Scientist: What surface of the target does this antibody cover?

Colleague: The target is the protein with UniProt accession Q9V1V9. The site spans two helical stretches and the segment linking them, mixing charged side chains, leucines, an isoleucine and exposed loop backbone.

Scientist: Here are the starting sequences, each numbered sequentially rather than by an antibody scheme.

Target: MSFVVIITGIPGVGKSTITRLALQRTKAKFKLINFGDLMFEEAVKAGLVNHRDEMRKLPLEIQRDLQMKVAKKISEMARQQPILLDTHATIKTPHGYLLGLPYEVIKTLNPNFIVIIEATPSEILGRRLRDLKRDRDVETEEQIQRHQDLNRAAAIAYAMHSNALIKIIENHEDKGLEEAVNELVEILDLAVKEYA

Antibody Fv: VH: QVQLVQSGAEVKKPGASVKVSCETSGYTFTSYGISWVRQAPGHGLEWMGWISAYNGNTNYAQKLQGRVTMTTDTSTSTAYMELRSLRSDDTAVYYCARDRFYYYGMDVWGQGTLVTVSS VL: DIQMTQSPSSVSASVGDRVTITCRASQGISSWLAWFQHKPGKAPKLLIYAASSLQSGVPSRFSGSGSGTDFTLTISSLQPEDFATYYCQQHDSFPYTFGQGTRLEIK

In silico complex, binder last:
């Protein structure tokens, strides 16, 4: 048996804070994995790159092969302990949004849940402006909402190729953080039965 | 569709060098690597090394370090393996294979090149 | 270097038999093991990659299993064209290494 939870959300939703707090509170001993970090580790091992910024320059065929190897490694690790997988459902590019996980990768990961962290566009914009490196491409509230809509659509597509349940968790600035953390903890605690 | 075509058989004297070519077709040469594998008469398969056609990075079997050089020519989609300071125990059939990175292994092989080292 | 040890070194079998070949790695290689078929005068042929994934065009009578250090190739019903030498090879890390081979002979 395995228990894999994918957690995703566009930049500015508070995903890292929610994840950190939930992992401190859950009864289950989850391993937190960033998909991109493991991709980079494998590419370095293969002699394909020396620095992380070279990853995007790799040919698509190599990126797909790396994704499959990483997905297989995660699936094997999931036999030993529950996995919380941090990854992007979509990736913004100058020419549109790229889906982050191909069908074969999702099938291999076989997640139990896909958790989407969301917030209002105004909350996201506010957080991004406080954290913005000098990148001039600031999205409007309408563009942020479209990005969240596409991210949700990508997550639904991933769920159609697996048995995963979709859970949308809203992270509002009032007391919504505590509620969001508790909702995630409830999902993570389900893993206790799978490894008891 | 994917093909790897190697250069013809060679006869060499001890101390000489040999350079085997591996011309590829039917796929994007620069996306993958090429592994070289040999088999001496009466022996099993021996991995010699690998080269990335993407960036030219190499990894050689330790026992061949210093004697082997692997290169590519992206303009002709061709890989090369040069073995120097030949000895009689280098007599073998030499294969190139497309190395589809970790997950898929060496999926398409060249036909092999017999190299005979005799005095 | 990761040493790969095959067992047995040879097998004598008849058409229709079930044949099992084992391969042991000197350290954990997860599932990154391939099986090759090699006939005299021919290039090696990839049968199985990632321990259990069947290469395109390979008959379904071939199967692979295992993870970690212990792996198995199975031919469920031997055919005349299956008489060959079989090699395992780890593709977890450089340098790649082959097992010593298992010769499958007609009885």
């Amino acid at each position: 048996m395995s228990f894999v939870v994918i957690i995703t959300g566009i930049p500015g939703v508070g995903k890292s804070t929610i994840t950190r707090l939930a992992l401190q509170r859950t009864k289950a001993k989850f391993k937190l994995i960033n998909f991109g970090d493991l991709m980079f580790e494998e590419a370095v091992k293969a002699g394909l790159v020396n620095h992380r910024d070279e990853m995007r320059k790799l040919p698509l065929e190599i990126q797909r092969d790396l994704q499959m190897k990483v997905a297989k490694k995660i699936s094997e690790m999931a036999r030993q302990q529950p996995i919380l997988l941090d990854t992007h459902a979509t990736i913004k590019t100058p020419h549109g949004y790229l889906l982050g996980l191909p069908y074969e990768v999702i099938k291999t990961l076989n997640p139990n849940f896909i958790v989407i962290i969301e917030a209002t566009p105004s909350e996201i914009l506010g957080r991004r402006l406080r954290d913005l490196k000098r990148d001039r491409d600031v999205e409007t509230e309408e563009q942020i909402q479209r990005h969240q809509d596409l991210n949700r659509a990508a997550a639904i597509a991933y769920a159609m190729h697996s048995n995963a349940l979709i859970k949308i968790i809203e992270n509002h600035e009032d007391k919504g953080l505590e509620e969001a953390v508790n909702e995630l903890v409830e999902i993570l605690d389900l893993a206790v039965k799978e490894y008891a | 569709q994917v093909q790897l075509v190697q250069s013809g058989a060679e006869v060499k004297k001890p101390g000489a060098s040999v350079k085997v070519s591996c011309e590829t077709s039917g796929y994007t040469f620069t996306s993958y690597g090429i592994s070289w594998v040999r088999q001496a008469p009466g022996h099993g398969l021996e991995w010699m090394g690998w080269i990335s056609a993407y960036n030219g990075n190499t990894n050689y079997a330790q026992k061949l370090q210093g004697r082997v050089t692997m290169t590519t020519d992206t303009s002709t989609s061709t890989a090369y393996m040069e073995l120097r300071s030949l000895r009689s125990d280098d007599t073998a059939v030499y294969y190139c294979a497309r190395d589809r990175f970790y997950y898929y292994g060496m999926d398409v092989w060249g036909q092999g090149t017999l190299v005979t080292v005799s005095s | 270097d990761i040493q790969m040890t095959q067992s047995p070194s040879s097998v004598s079998a008849s058409v229709g038999d079930r044949v099992t070949i084992t391969c042991r790695a000197s350290q954990g290689i997860s599932s990154w093991l391939a099986w090759f078929q090699h006939k005299p005068g021919k290039a090696p042929k990839l049968l199985i990659y990632a321990a259990s994934s069947l290469q395109s065009g390979v008959p379904s009578r071939f199967s692979g299993s295992g993870s970690g250090t212990d792996f198995t190739l199975t031919i469920s019903s031997l055919q005349p064209e299956d008489f060959a030498t079989y090699y395992c090879q780890q593709h977890d890390s450089f340098p790649y290494t082959f097992g010593q081979g298992t010769r499958l002979e007609i009885k």

How are the mutants judged?

Colleague: Each is compared with the template, the best design so far. All structures and outcomes are computed, and none is confirmed by experiment.

Scientist: What does heavy Y104->R + light H91->A do?

Colleague: These sit in CDR-H3 and CDR-L3. The starting antibody cannot be placed reliably on the target, so their contacts are unknown. Predicted binding stays equally poor, the placement remains uncertain, and the template is unchanged.

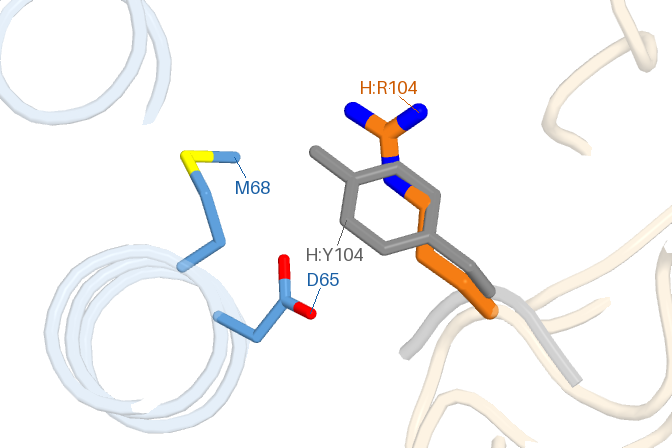
Heavy Y104->R beside target D65 and M68, with the old side chain gray, the new one orange and target residues blue. Dashes in these pictures mark polar contacts in a single prediction; the text goes by what most predictions agree on, which may be fewer bonds.

Scientist: And light H91->Y, at that same poorly defined histidine?

Colleague: Computed binding goes up greatly, and this becomes the template. The antibody now settles on the target, yet light Y91 makes no consistent contact with it. Contacts do not explain the gain, though the larger ring may support the neighbouring binding loops.

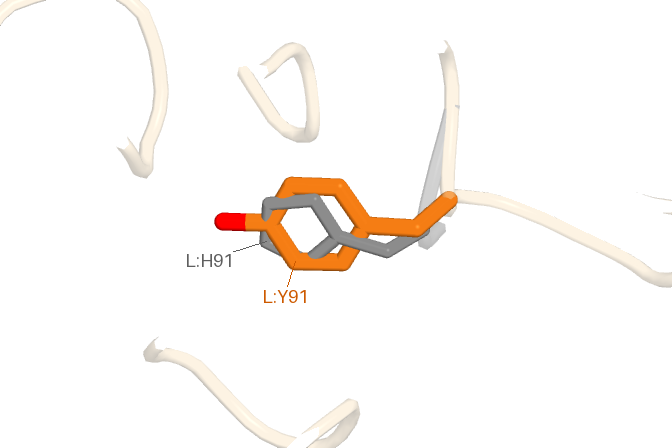
Light H91->Y, with no target residue near enough to draw.

Scientist: How about heavy Y104->W + light Y91->A?

Colleague: Heavy Y104 rests against target D65, while light Y91 has no regular partner. The pair is predicted to be severely damaging, and the defined placement disappears. Either the bulkier tryptophan or the missing light-chain ring could be responsible.

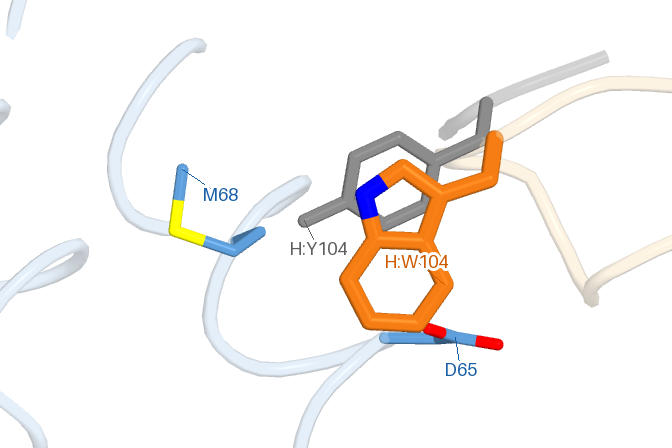
Heavy Y104->W with target D65 and M68.

Scientist: What happens with heavy F101->I + light Y91->A?

Colleague: Heavy F101, in CDR-H3, only grazes target K69, and light Y91 stays off the target. Predicted binding is far weaker, again without a reliable placement. The shared alanine raises suspicion, but neither mutant isolates it.

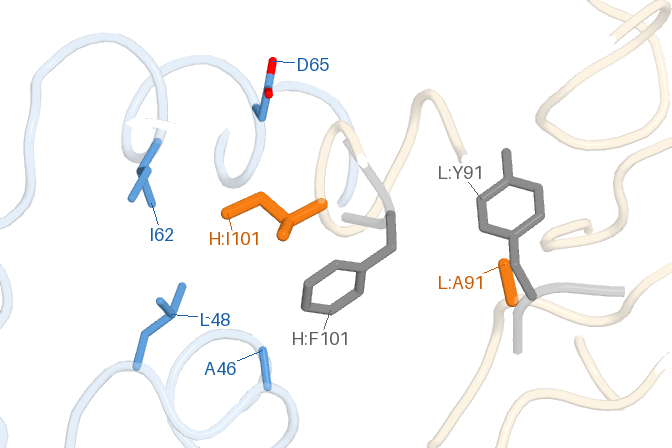
Heavy F101->I + light Y91->A with target A46, L48, I62 and D65.

Scientist: Suppose the mutant is heavy G33->I + heavy F101->L + light Y91->A?

Colleague: Heavy G33, in CDR-H1, has no persistent contact, so the trio offers only heavy F101's brush with target K69. Computed binding goes down. Heavy I33 meets target I62, heavy L101 meets D65, and light A91 skims K69. Elsewhere, heavy S31 and N55 lose hydrogen bonds to target E61 and the G47 backbone, respectively. The new contacts apparently do not repay that rearrangement.

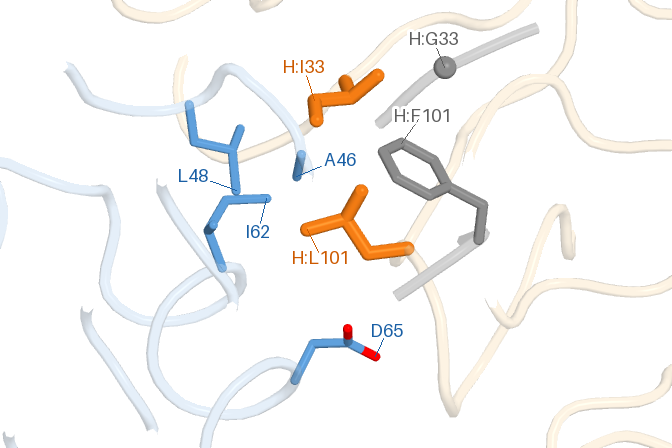
Heavy F101->L + heavy G33->I with target A46, L48, I62 and D65.

Scientist: What about heavy G33->F + heavy N57->R + heavy F101->L?

Colleague: Heavy N57, in CDR-H2, hydrogen-bonds to the target G47 backbone, while the other two touch little or nothing. The combination is predicted to be slightly helpful, and all three enter the template. Heavy F33 lies against target L48, heavy R57 leans on G47, and heavy L101 has no lasting contact. Covering a leucine with an aromatic ring is a plausible benefit, but the credit cannot be divided.

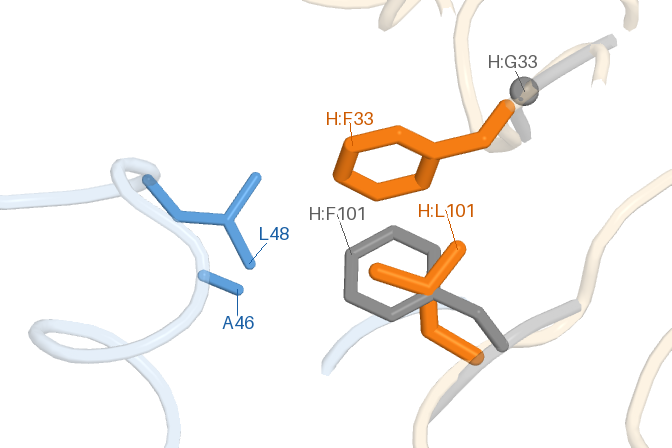
Heavy F101->L + heavy G33->F with target A46 and L48.

Scientist: How does heavy S52->T + light S31->Y fare?

Colleague: Heavy S52, in CDR-H2, has no stable contact, and light S31, in CDR-L1, just reaches target K72 and E76. Computed binding goes down sharply. Light Y31 presses against both residues, heavy T52 grazes target A46 and L48, and heavy Y54 loses target I62. New hydrogen bonds form elsewhere, but the added bulk may shift the antibody into a poorer fit.

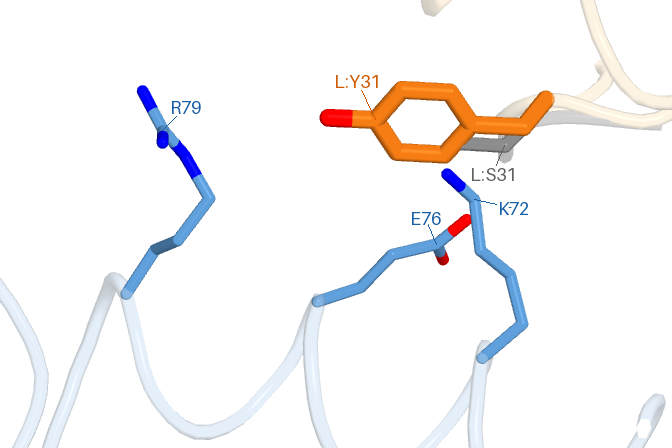
Light S31->Y with target K72, E76 and R79.

Scientist: And heavy F33->L + heavy N55->S?

Colleague: Heavy F33 covers target L48, and heavy N55, in CDR-H2, hydrogen-bonds to the target G47 backbone. This pair is predicted to be harmful. The leucine only brushes target L48 and I62, the serine finds no regular partner, and heavy Y54 leaves target L58 and I62. Either smaller side chain might loosen the fit.

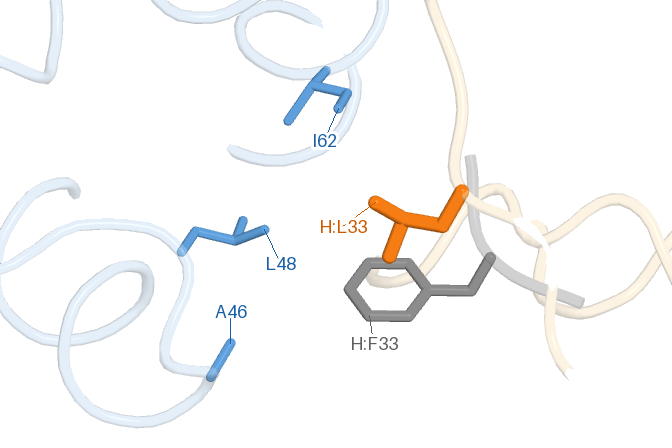
Heavy F33->L with target A46, L48 and I62.

Scientist: What comes of heavy F33->Y + heavy R57->N + light Y91->A?

Colleague: In the template, heavy F33 touches target L48, heavy R57 touches G47, and light Y91 has no firm contact. Predicted binding is much weaker. No dependable placement remains, so contacts cannot identify the cause, although every mutant removing light Y91 has lost ground.

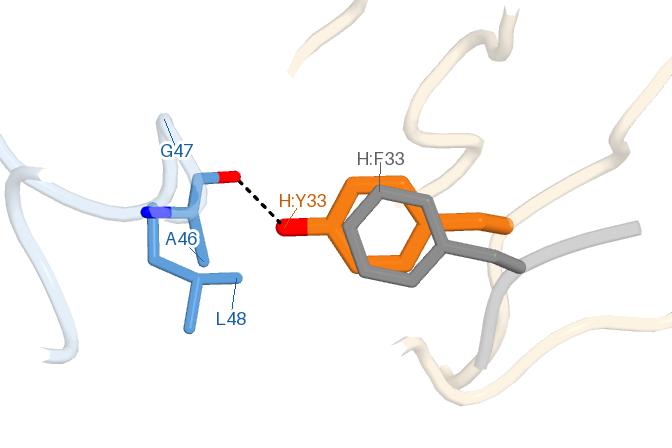
Heavy F33->Y with target A46, G47 and L48.

Scientist: What does removing a hydroxyl with heavy Y54->F do?

Colleague: This CDR-H2 tyrosine lies across target L58, P59 and I62. The substitution is predicted to be advantageous and joins the template. Heavy F54 keeps target L58 and P59, heavy F33 picks up I62, and heavy S31 gains P59. Heavy N55 moves its backbone hydrogen bond from target G47 to L48. This nonpolar patch probably prefers a ring with no hydroxyl needing water or a bonding partner.

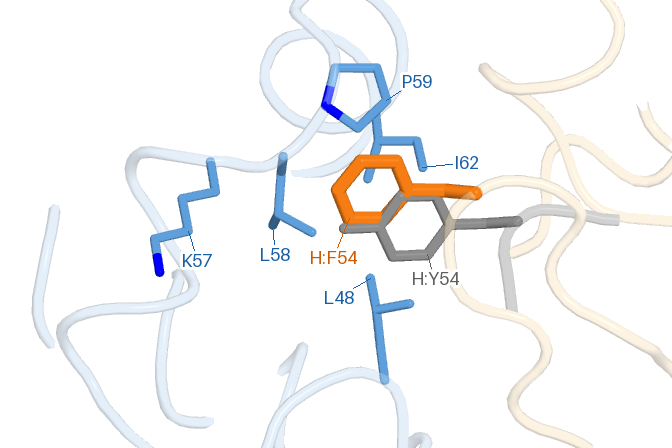
Heavy Y54->F with target L48, K57, L58, P59 and I62.

Scientist: How about heavy N55->S by itself?

Colleague: The asparagine now hydrogen-bonds to the target L48 backbone. Replacing it is predicted to be highly damaging. Serine holds no contact, heavy R57 also loses its bond to that backbone, and heavy F33 releases target I62. Serine is probably too short to reach the loop, and the amide seems to help position its neighbours.

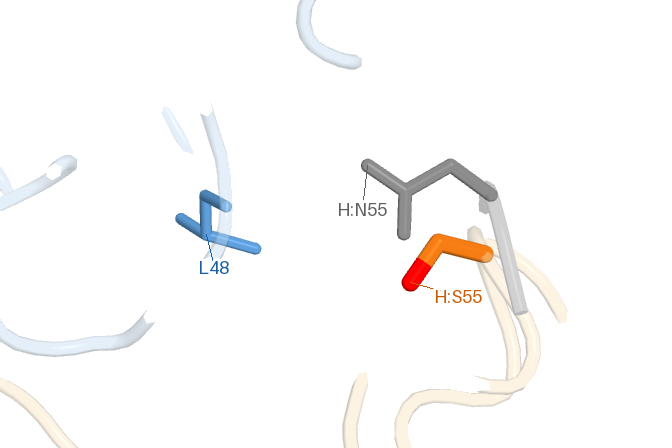
Heavy N55->S with target L48.

Scientist: And heavy F33->L + heavy S52->T?

Colleague: Heavy F33 spans target L48 and I62, while heavy S52 skims L48. The pair is predicted to be tolerated, with no clear gain, so the template stays. The leucine keeps target I62, the threonine still skims L48, and heavy W50 and F54 move against L48. Those rings may compensate for the lost packing, and perhaps for heavy N55's backbone bond, which also disappears.

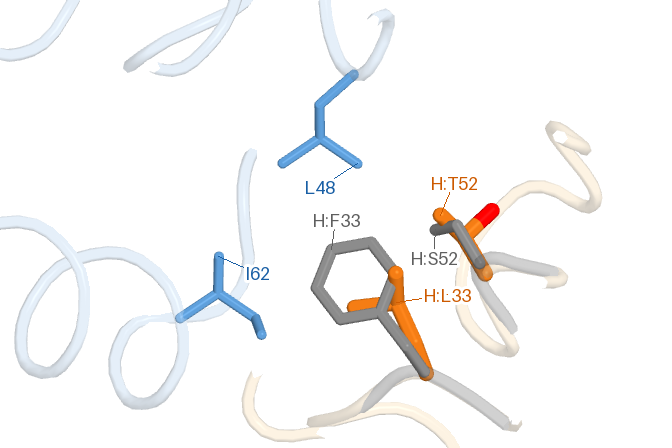
Heavy F33->L + heavy S52->T with target L48 and I62.

Scientist: What if heavy F33->L comes alone, replacing the ring that covers target L48 and I62?

Colleague: Computed binding is about level, and the template keeps its phenylalanine. Leucine touches both residues only lightly, but heavy W50 reaches target L48 and heavy F54 reaches both. Neighbouring aromatics seem able to share this job. That suggests heavy N55->S is the costly half of their earlier pairing, although the template differs.

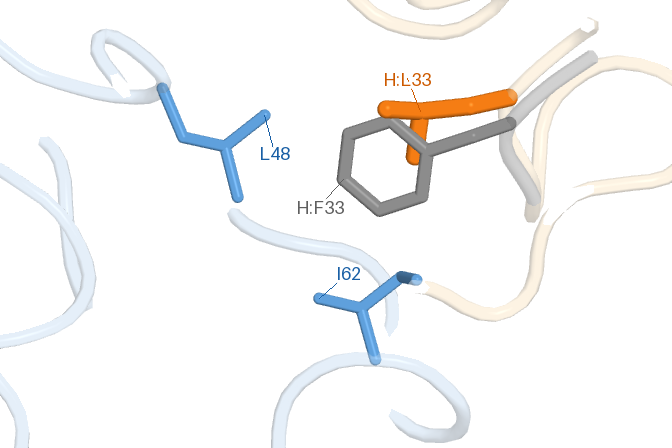
Heavy F33->L with target L48 and I62.

Scientist: Where does heavy F54->Y + light S31->Y lead?

Colleague: Heavy F54 sits on target L58 and P59, and light S31 now hydrogen-bonds to target E76. Predicted binding is far weaker. Heavy Y54 regains target I62 as heavy F33 loses it. Light Y31 lies against target K72 and E76, trading the E76 hydrogen bond for bonds to the K72 and K73 backbone. Restoring the heavy-chain hydroxyl undoes an earlier gain, and light Y31, present in another steep drop, probably adds a cost despite its extra contacts.

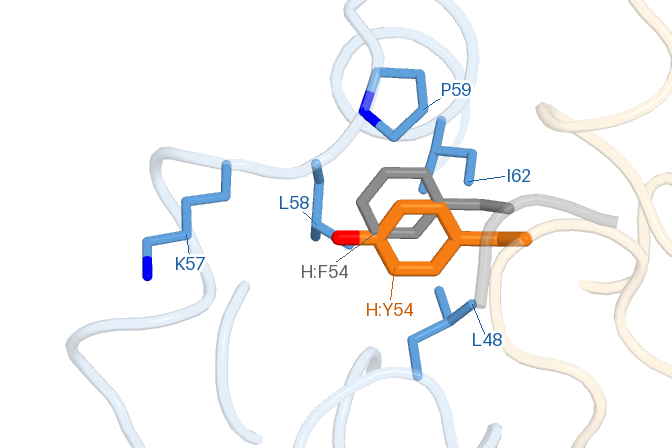
Heavy F54->Y with target L48, K57, L58, P59 and I62.

Scientist: What about heavy Y104->W on its own?

Colleague: The tyrosine rests on target D65 and M68. Computed binding goes down with the swap. Tryptophan keeps no consistent contact, and heavy S31 loses target P59 and E61, although heavy W50 and L101 gain L48. The larger ring probably fits poorly against this helix.

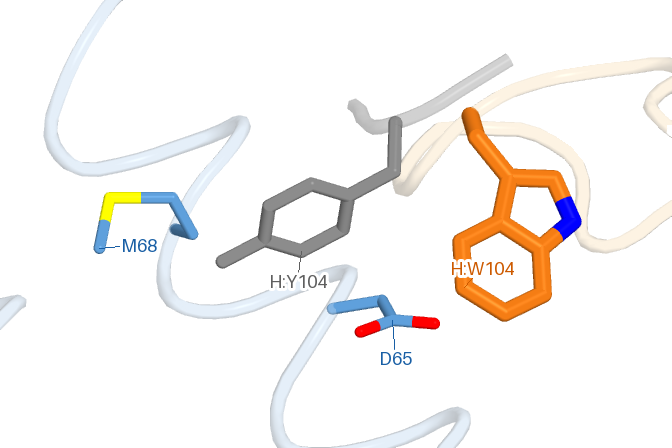
Heavy Y104->W with target D65 and M68.

Scientist: Which design comes out best overall?

Colleague: It carries light H91->Y + heavy G33->F + heavy N57->R + heavy F101->L + heavy Y54->F. Its predicted binding is far stronger than the starting antibody's, though the modelled interface is only moderately certain.

Final design: VH: QVQLVQSGAEVKKPGASVKVSCETSGYTFTSYFISWVRQAPGHGLEWMGWISAFNGRTNYAQKLQGRVTMTTDTSTSTAYMELRSLRSDDTAVYYCARDRLYYYGMDVWGQGTLVTVSS VL: DIQMTQSPSSVSASVGDRVTITCRASQGISSWLAWFQHKPGKAPKLLIYAASSLQSGVPSRFSGSGSGTDFTLTISSLQPEDFATYYCQQYDSFPYTFGQGTRLEIK

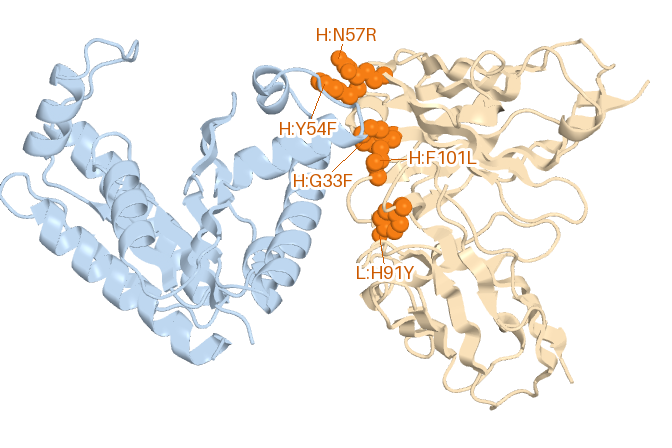
The whole final complex, with the target pale blue, the binder pale orange and side chains differing from the start as orange spheres.

Scientist: So what does this target want from a binder?

Colleague: The predictions favor nonpolar cover over target L48, L58, P59 and I62, with phenylalanine at heavy 54 and phenylalanine or leucine at heavy 33. The target L48 backbone suits polar groups that can reach it, supplied by heavy N55 and R57. That arginine also hydrogen-bonds to target N50 and forms a salt bridge with E54, though its contribution is never isolated.

Along the target helix, heavy S31 bonds to E61, heavy R100 pairs with D65, and heavy Y102, Y103 and Y104 join light W32 in covering the stretch from D65 to K72. Light S30 and S31 hydrogen-bond to target E76. Of these, only heavy 104 is varied alone, and there tyrosine is preferred. Tyrosine is also favored at light 91, presumably as indirect support.

The predictions argue against serine at heavy 55, tyrosine at heavy 54 and tryptophan at heavy 104. Alanine at light 91 and tyrosine at light 31 also look worth avoiding, although that evidence comes only from combined substitutions.